Biochemist: What are we starting from, and how does it sit on the target? I have an antibody Fv and a FeoA family protein from Methanobrevibacter.

Target: MKRTLTDAKPGETVKLVKFHDTGNVDLRRHLLGMGFVKGAEITIKKVATLGDPIEMSIKGYDVCLRKEEAENIEIK

Starting Fv: VH: QVQLVESGGGVVKPGGSLRVSCVVSGFTFSKSIMHWVRQAPGKGLEWVSSIIGEGANTNYAESVKGRFTISRDNAKNSLYLQMNSLRAEDTAVYYCARLSMRSVRDTWLDPWGQGTLVTVSS VL: QAVVTQPPSVSGAPGQRVIISCTGSGSYLGPGDYVHWYQQLPGTAPKLLIYGNNKRSSGVPDRFSGSKSGTSASLAITGLQAEDEADYYCQSLYSPLVVVFGGGTKLTVL

Folding the sequences together gives this model.
């Protein structure tokens, strides 16, 4: 079962499993540099009405992702 | 009200060192991503460095790698830029700024501090 | 890199419309990227003017507008006023933690 970050609900804490390969090397590199690494804990703070953007906390700071950015991040 | 105040600028000889600081109020500094941007006299804006979290993840412009070190002290709401091996081309006003975003691909700098002047002169 | 290009100067008379362009090359200002604009009045720090291609920052008059198409973005200023005389910078990003500025455009009000 492939839960992605877009499946997490506000208040939920999840762990990053892996990035799905989409050919977007730049996005993956950006996210890795921000601490989106395997095993990282991510807490969903808010999801806007249309499912985009998704506000979350990672490594003690807040970040926003768009749905298309988050959908390639597998969680558990 | 949000404030970013830089300090520590001055005149230094080539090869010297200087540390500039940015003191922040009005937002949660420890949760914010911070940047340094510089502007040489009469020139455009040049991104210098960024830092997140407790300082584990830093990035540098190629022109300053190995010479400049960004750091932060979250307890003091302070951002630092240690500049070593200074060169004439490092002469600039140095601004601190907070990164704002709607997503990781939609990021901008707001607010900015007033800047502090660093002059590298023999 | 000089990978985000702006004209070095533009000018207009009071009341006119001016357009400042911002063009990316290589991987900059791609279709999924956003452009932001800063105004820098003489002797002051840059101030956010437009973000997310076309959204005005708080307090910015509606005579300032932004747009983006492909790898090119534009800042339009209508009803030009003397106080609009400033340097204008577009900004893209290389990564979330690495931003890139255009070379800047000096706007002169005639």
């Amino acid at each position: 079962m492939k839960r992605t970050l877009t499946d997490a609900k506000p208040g939920e804490t999840v762990k990053l499993v892996k990035f799905h390969d989409t050919g977007n090397v730049d996005l993956r590199r950006h996210l890795l540099g921000m601490g989106f690494v395997k095993g990282a804990e991510i807490t969903i703070k808010k999801v806007a009405t249309l499912g985009d953007p998704i506000e979350m906390s990672i490594k003690g700071y807040d970040v926003c992702l768009r749905k298309e950015e988050a959908e390639n991040i597998e969680i558990k | 009200q949000v404030q970013l105040v830089e300090s520590g600028g001055g005149v230094v000889k080539p090869g010297g060192s200087l540390r500039v600081s940015c003191v922040v109020s009005g937002f949660t500094f420890s949760k914010s991503i911070m940047h340094w941007v510089r502007q040489a006299p009469g020139k455009g804006l040049e991104w210098v460095s960024s830092i997140i979290g407790e300082g584990a993840n830093t990035n540098y412009a190629e022109s300053v790698k190995g010479r400049f070190t960004i750091s932060r002290d979250n307890a003091k709401n302070s951002l630092y830029l240690q500049m070593n091996s200074l060169r004439a081309e490092d002469t600039a006003v140095y601004y601190c700024a907070r990164l704002s975003m709607r997503s990781v691909r939609d990021t901008w700098l707001d607010p900015w501090g007033q800047g502090t002047l660093v002059t590298v002169s023999s | 890199q000089a990978v985000v290009t702006q004209p070095p100067s533009v000018s207009g008379a009071p009341g006119q419309r001016v357009i400042i362009s911002c063009t990316g090359s290589g991987s900059y200002l791609g279709p999924g990227d956003y452009v932001h604009w800063y105004q820098q009045l003489p002797g002051t720090a840059p101030k956010l003017l437009i973000y997310g291609n076309n959204k005005r920052s708080s307090g910015v008059p509606d005579r300032f507008s932004g747009s983006k198409s492909g790898t090119s973005a534009s800042l339009a200023i209508t009803g030009l006023q003397a106080e609009d005389e400033a340097d204008y910078y577009c900004q893209s990003l290389y990564s979330p933690l690495v931003v890139v500025f255009g070379g800047g455009t000096k706007l002169t009000v005639l």

Structural biologist: The structures are computer models, and all binding effects are predicted from them rather than measured. Numbering is sequential along each chain. Heavy-chain K31, I33 and I52 surround target Y61. In CDR-H3, heavy-chain M101 and V104 lie along the target's V63–L65 strand, while light-chain P96 and L97 meet its helix at M34.

Biochemist: What does heavy-chain R102P/S103L do?

Structural biologist: Predicted affinity decreases. In the parent sequence, heavy-chain R102 sits near target R66, while heavy-chain S103 rests against that arginine and hydrogen-bonds to target E69. The mutant has no reliable pose. Proline may constrain CDR-H3, or leucine may crowd it; their effects can't be separated.

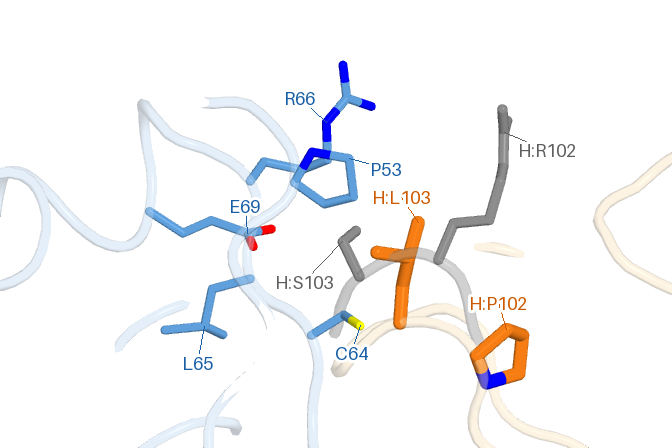
Heavy-chain R102P/S103L near target R66 and E69, with old side chains gray, new ones orange and target residues blue. These views use one predicted model apiece and draw its polar contacts as dashes; the text follows the consensus of the predictions, so the two can differ.

Biochemist: And heavy-chain S30G, in CDR-H1?

Structural biologist: The calculation is essentially indifferent. Serine and glycine both only graze target G60, so the hydroxyl seems to contribute little. Serine stays.

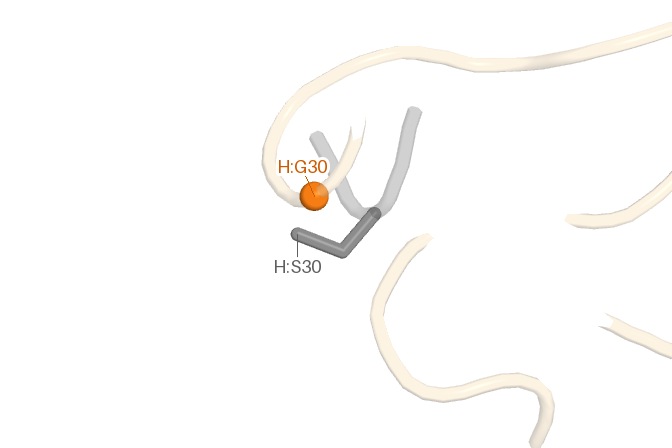
The site of heavy-chain S30G.

Biochemist: How about heavy-chain D106L?

Structural biologist: It is disfavored by the calculation. This CDR-H3 aspartate forms a salt bridge with target R66. Leucine cannot balance that charge, which may be why the mutant cannot be placed with confidence.

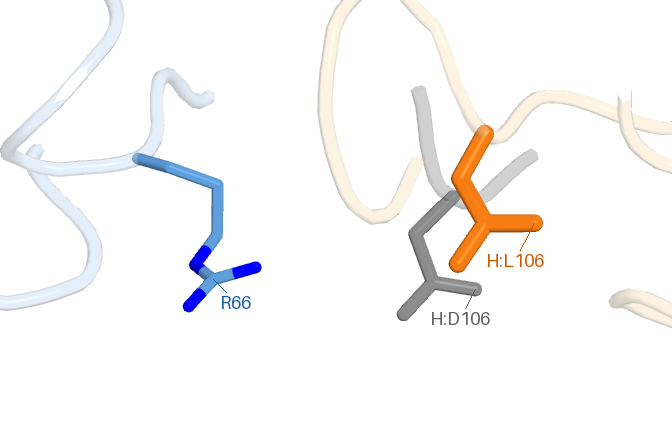
Heavy-chain D106L beside target R66.

Biochemist: What happens with heavy-chain S103G?

Structural biologist: Predicted affinity increases greatly, and this becomes the parent sequence. Glycine gives up serine's hydrogen bond to target E69 and only brushes the surface, but its neighbors rearrange. Heavy-chain M101 reaches target M34, while heavy-chain V104 trades target L31, M34 and L65 for H30 and a backbone hydrogen bond to E69. Glycine's small size and flexibility probably let the loop settle better.

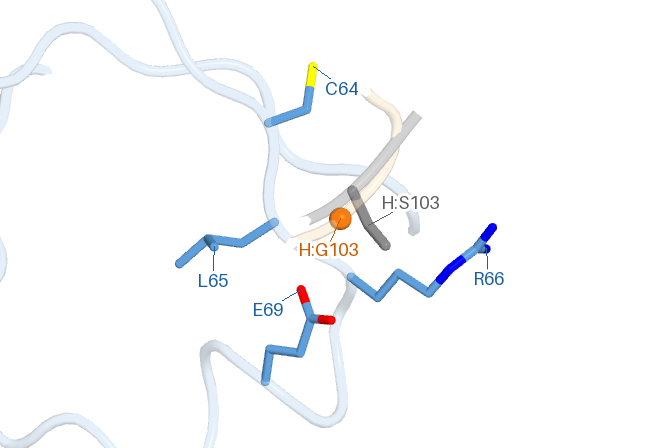
Heavy-chain S103G with target C64, L65, R66 and E69.

Biochemist: And heavy-chain M101S?

Structural biologist: The calculation strongly disfavors it. Methionine nestles against target M34, V63 and C64, whereas serine hardly reaches C64. Heavy-chain R102 picks up target P53, apparently poor compensation for uncovering a hydrophobic patch.

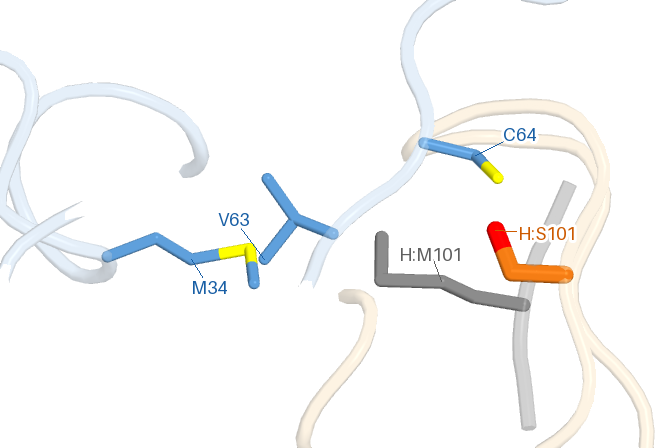
Heavy-chain M101S with target M34, V63 and C64.

Biochemist: What about heavy-chain I33E, in CDR-H1?

Structural biologist: Predicted affinity decreases sharply. Isoleucine lies against target Y61, and no dependable pose emerges with glutamate. Burying a charge beside that aromatic ring is probably costly.

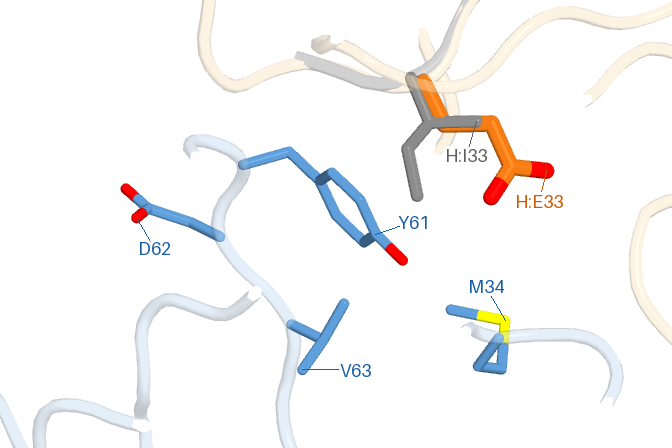
Heavy-chain I33E overlaid on the parent sequence's pose, with target M34, Y61, D62 and V63.

Biochemist: How does heavy-chain K31Y fare?

Structural biologist: It is heavily disfavored by the calculation. Lysine contacts target D62 and shares a backbone hydrogen bond with it. Tyrosine keeps both interactions, adds target G60 and Y61, and removes a positive charge near target K45. Heavy-chain V104 even regains target M34, so the contacts don't explain the loss.

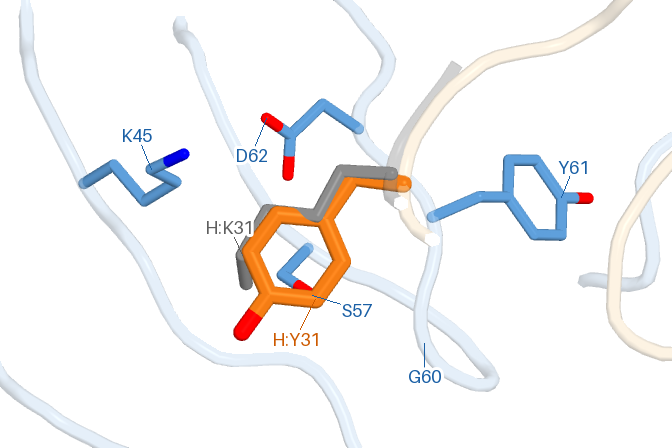
Heavy-chain K31Y among target K45, G60, Y61 and D62.

Biochemist: And heavy-chain K31R/N57I?

Structural biologist: Predicted affinity is about the same, so neither mutation is kept. Arginine adds a salt bridge to target D62 and a hydrogen bond to target S57, though it remains near the target's positive K45. In CDR-H2, isoleucine meets target M34 where asparagine has no consistent partner. The extra contacts bring no evident net benefit.

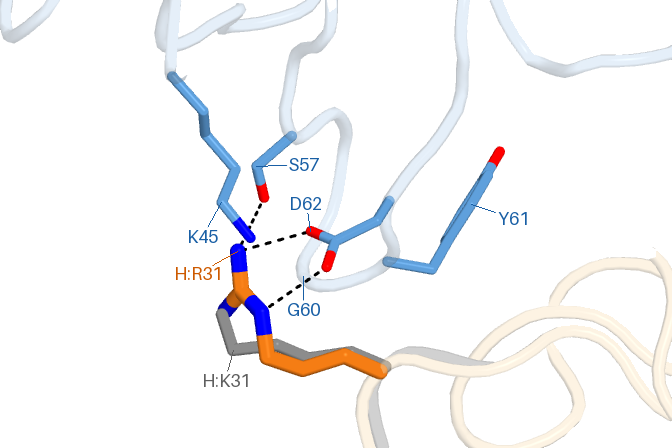
Heavy-chain K31R with target K45, S57 and D62.

Biochemist: What does heavy-chain I52F do in CDR-H2?

Structural biologist: It decreases predicted affinity. Phenylalanine retains isoleucine's contact with target Y61 and adds M34, while heavy-chain V104 and R105 gain contacts on the target's helix. The ring may nudge the interface into a poorer fit, but the contacts alone show no cause.

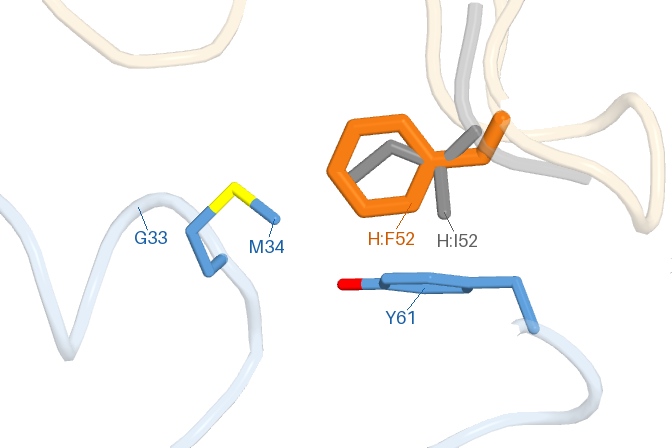
Heavy-chain I52F near target G33, M34 and Y61.

Biochemist: What about heavy-chain S30H?

Structural biologist: The calculation shows no real preference, and serine remains. Histidine also just skims target G60, suggesting a tolerant position at the rim.

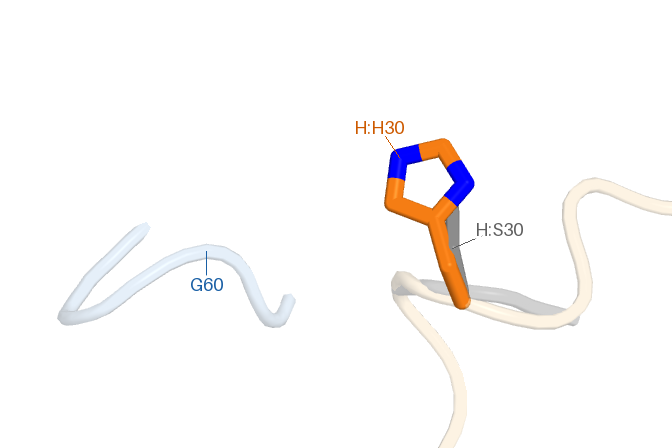
Heavy-chain S30H beside target G60.

Biochemist: And heavy-chain N57I/R105F?

Structural biologist: This mutant is favored by the calculation, and both mutations enter the parent sequence. Isoleucine again gives a previously idle position a contact with target M34. In CDR-H3, arginine only brushes target H30 and E69, whereas phenylalanine lies against the target's helical D26, L27 and H30. Both plausibly improve nonpolar packing, but neither is tested alone.

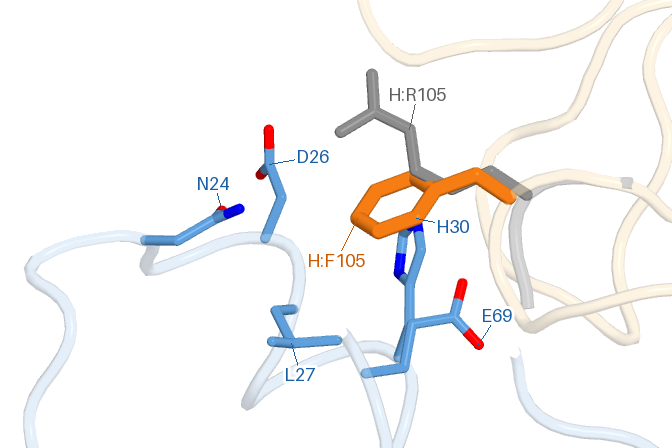
Heavy-chain R105F with target D26, L27, H30 and E69.

Biochemist: What does heavy-chain K31R do by itself?

Structural biologist: Predicted affinity holds roughly steady, so lysine stays. Arginine keeps the backbone hydrogen bond to target D62 and adds a salt bridge, perhaps offset by repulsion from target K45.

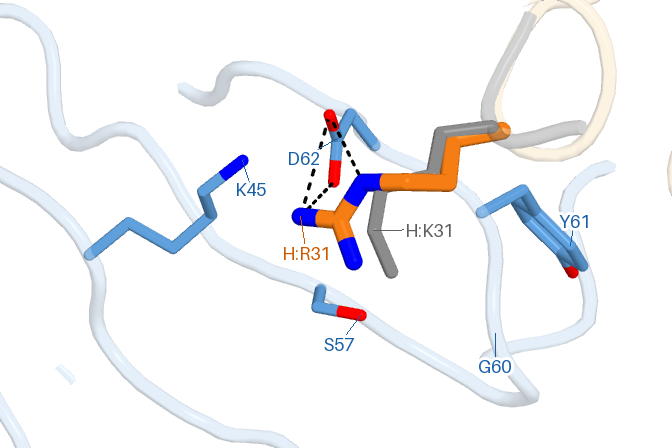
Heavy-chain K31R near target K45, Y61 and D62.

Biochemist: How about heavy-chain G103K/F105L?

Structural biologist: The calculation disfavors it strongly, and gives no trustworthy pose. Lysine puts bulk and positive charge where glycine sits near target R66, while leucine removes the ring covering target D26, L27 and H30. Either or both could be responsible.

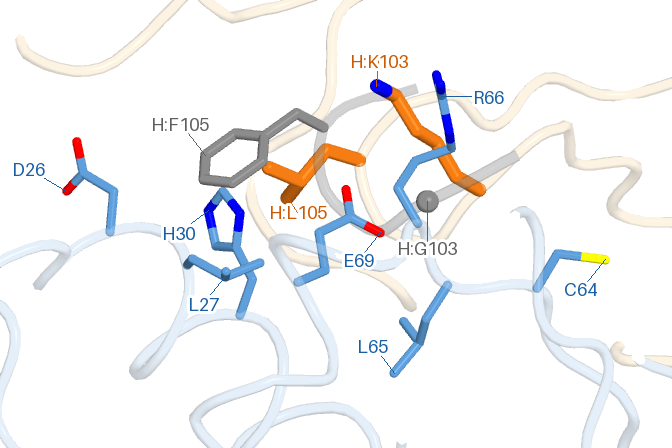
Heavy-chain G103K/F105L with target D26, L27, H30, R66 and E69.

Biochemist: And heavy-chain M101S in the current parent sequence?

Structural biologist: Again, predicted affinity decreases steeply. Methionine's packing against target M34, V63 and C64 shrinks to a glancing touch on C64. Heavy-chain V104 gains target L27 and L31, but seemingly cannot replace the long hydrophobic side chain.

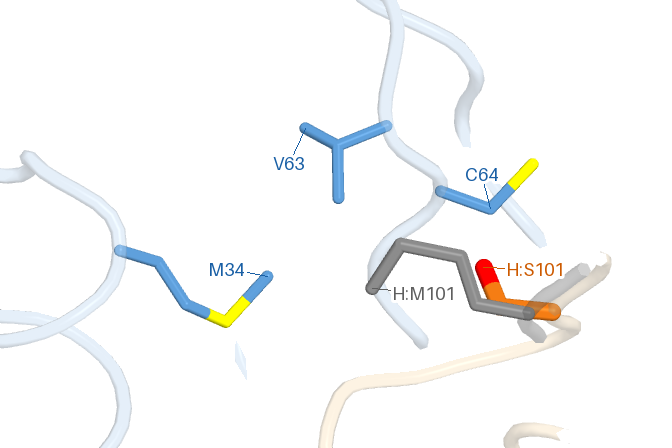
Heavy-chain M101S beside target M34, V63 and C64.

Biochemist: What happens with heavy-chain R102E?

Structural biologist: It is disfavored by the calculation, even though a like-charge pairing with target R66 becomes a salt bridge. Light-chain K55 now lies near that same arginine, so the repulsion may simply have moved. That is at best a partial explanation.

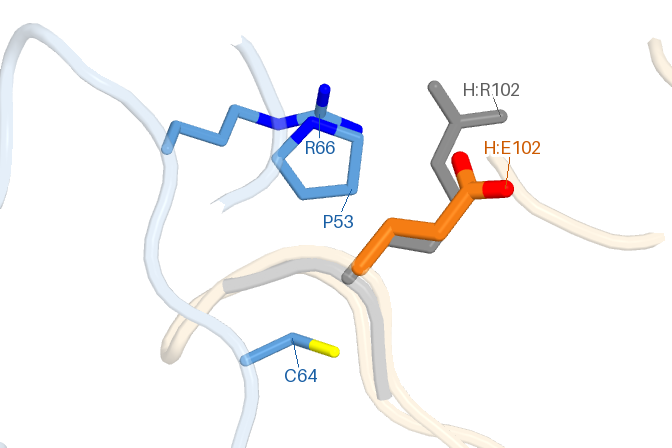
Heavy-chain R102E with target P53, C64 and R66.

Biochemist: And heavy-chain F105V/light-chain S95R?

Structural biologist: There is a large decrease in predicted affinity. Valine keeps target H30 and makes a backbone hydrogen bond to target E69, but loses D26 and L27. The CDR-L3 arginine, like serine, scarcely meets the target. Light-chain P96 loses target M34, while heavy-chain V104 gains target L31, M34 and L65. Altered packing along the helix may be the cost, though neither mutation can be singled out.

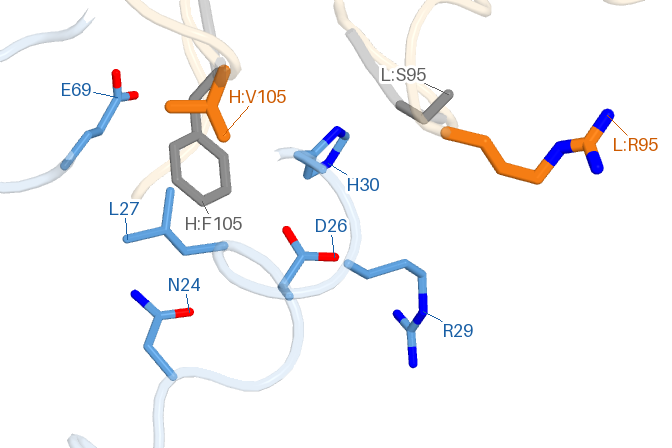
Heavy-chain F105V/light-chain S95R near target D26, L27, R29, H30 and E69.

Biochemist: What about heavy-chain A56S, in CDR-H2?

Structural biologist: Predicted affinity increases, and the mutation is kept. Alanine has no stable contact and serine only grazes target K59, but heavy-chain E54 and I57 now rest against that lysine. The benefit probably comes indirectly, through the loop's position.

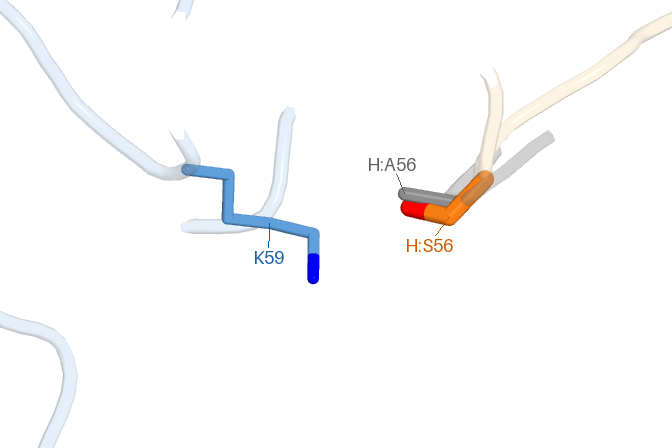
Heavy-chain A56S beside target K59.

Biochemist: Which design comes out best overall?

Structural biologist: The one carrying heavy-chain A56S/N57I/S103G/R105F. Its predicted affinity is far above the starting design's, and its interface is modelled with confidence.

Final Fv: VH: QVQLVESGGGVVKPGGSLRVSCVVSGFTFSKSIMHWVRQAPGKGLEWVSSIIGEGSITNYAESVKGRFTISRDNAKNSLYLQMNSLRAEDTAVYYCARLSMRGVFDTWLDPWGQGTLVTVSS VL: QAVVTQPPSVSGAPGQRVIISCTGSGSYLGPGDYVHWYQQLPGTAPKLLIYGNNKRSSGVPDRFSGSKSGTSASLAITGLQAEDEADYYCQSLYSPLVVVFGGGTKLTVL

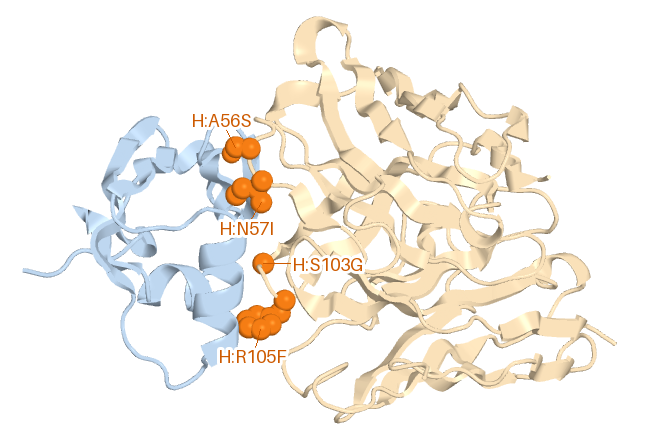
The whole final complex, with the target pale blue, the binder pale orange and side chains that differ from the start as orange spheres.

Biochemist: So what does this target want from a binder?

Structural biologist: The predictions favor a hydrophobic center: heavy-chain M101 across target M34, V63 and C64, heavy-chain I33 and I52 against target Y61, and light-chain P96 and L97 on target M34. They favor glycine at heavy-chain 103, with neighboring V104 meeting target H30 and E69, and an acid at heavy-chain 106 for target R66. Heavy-chain I57 and the aromatic F105 are favored together along the target's helix, as is a small polar serine at heavy-chain 56 near target K59.

In the heavy chain, the predictions argue against serine at 101, glutamate at 33, rings at 31 or 52, and the pairs that enlarge 103 or remove the ring at 105. Position 30 appears permissive. Nor do they reward every added salt bridge: heavy-chain K31R changes little, and R102E is disfavored.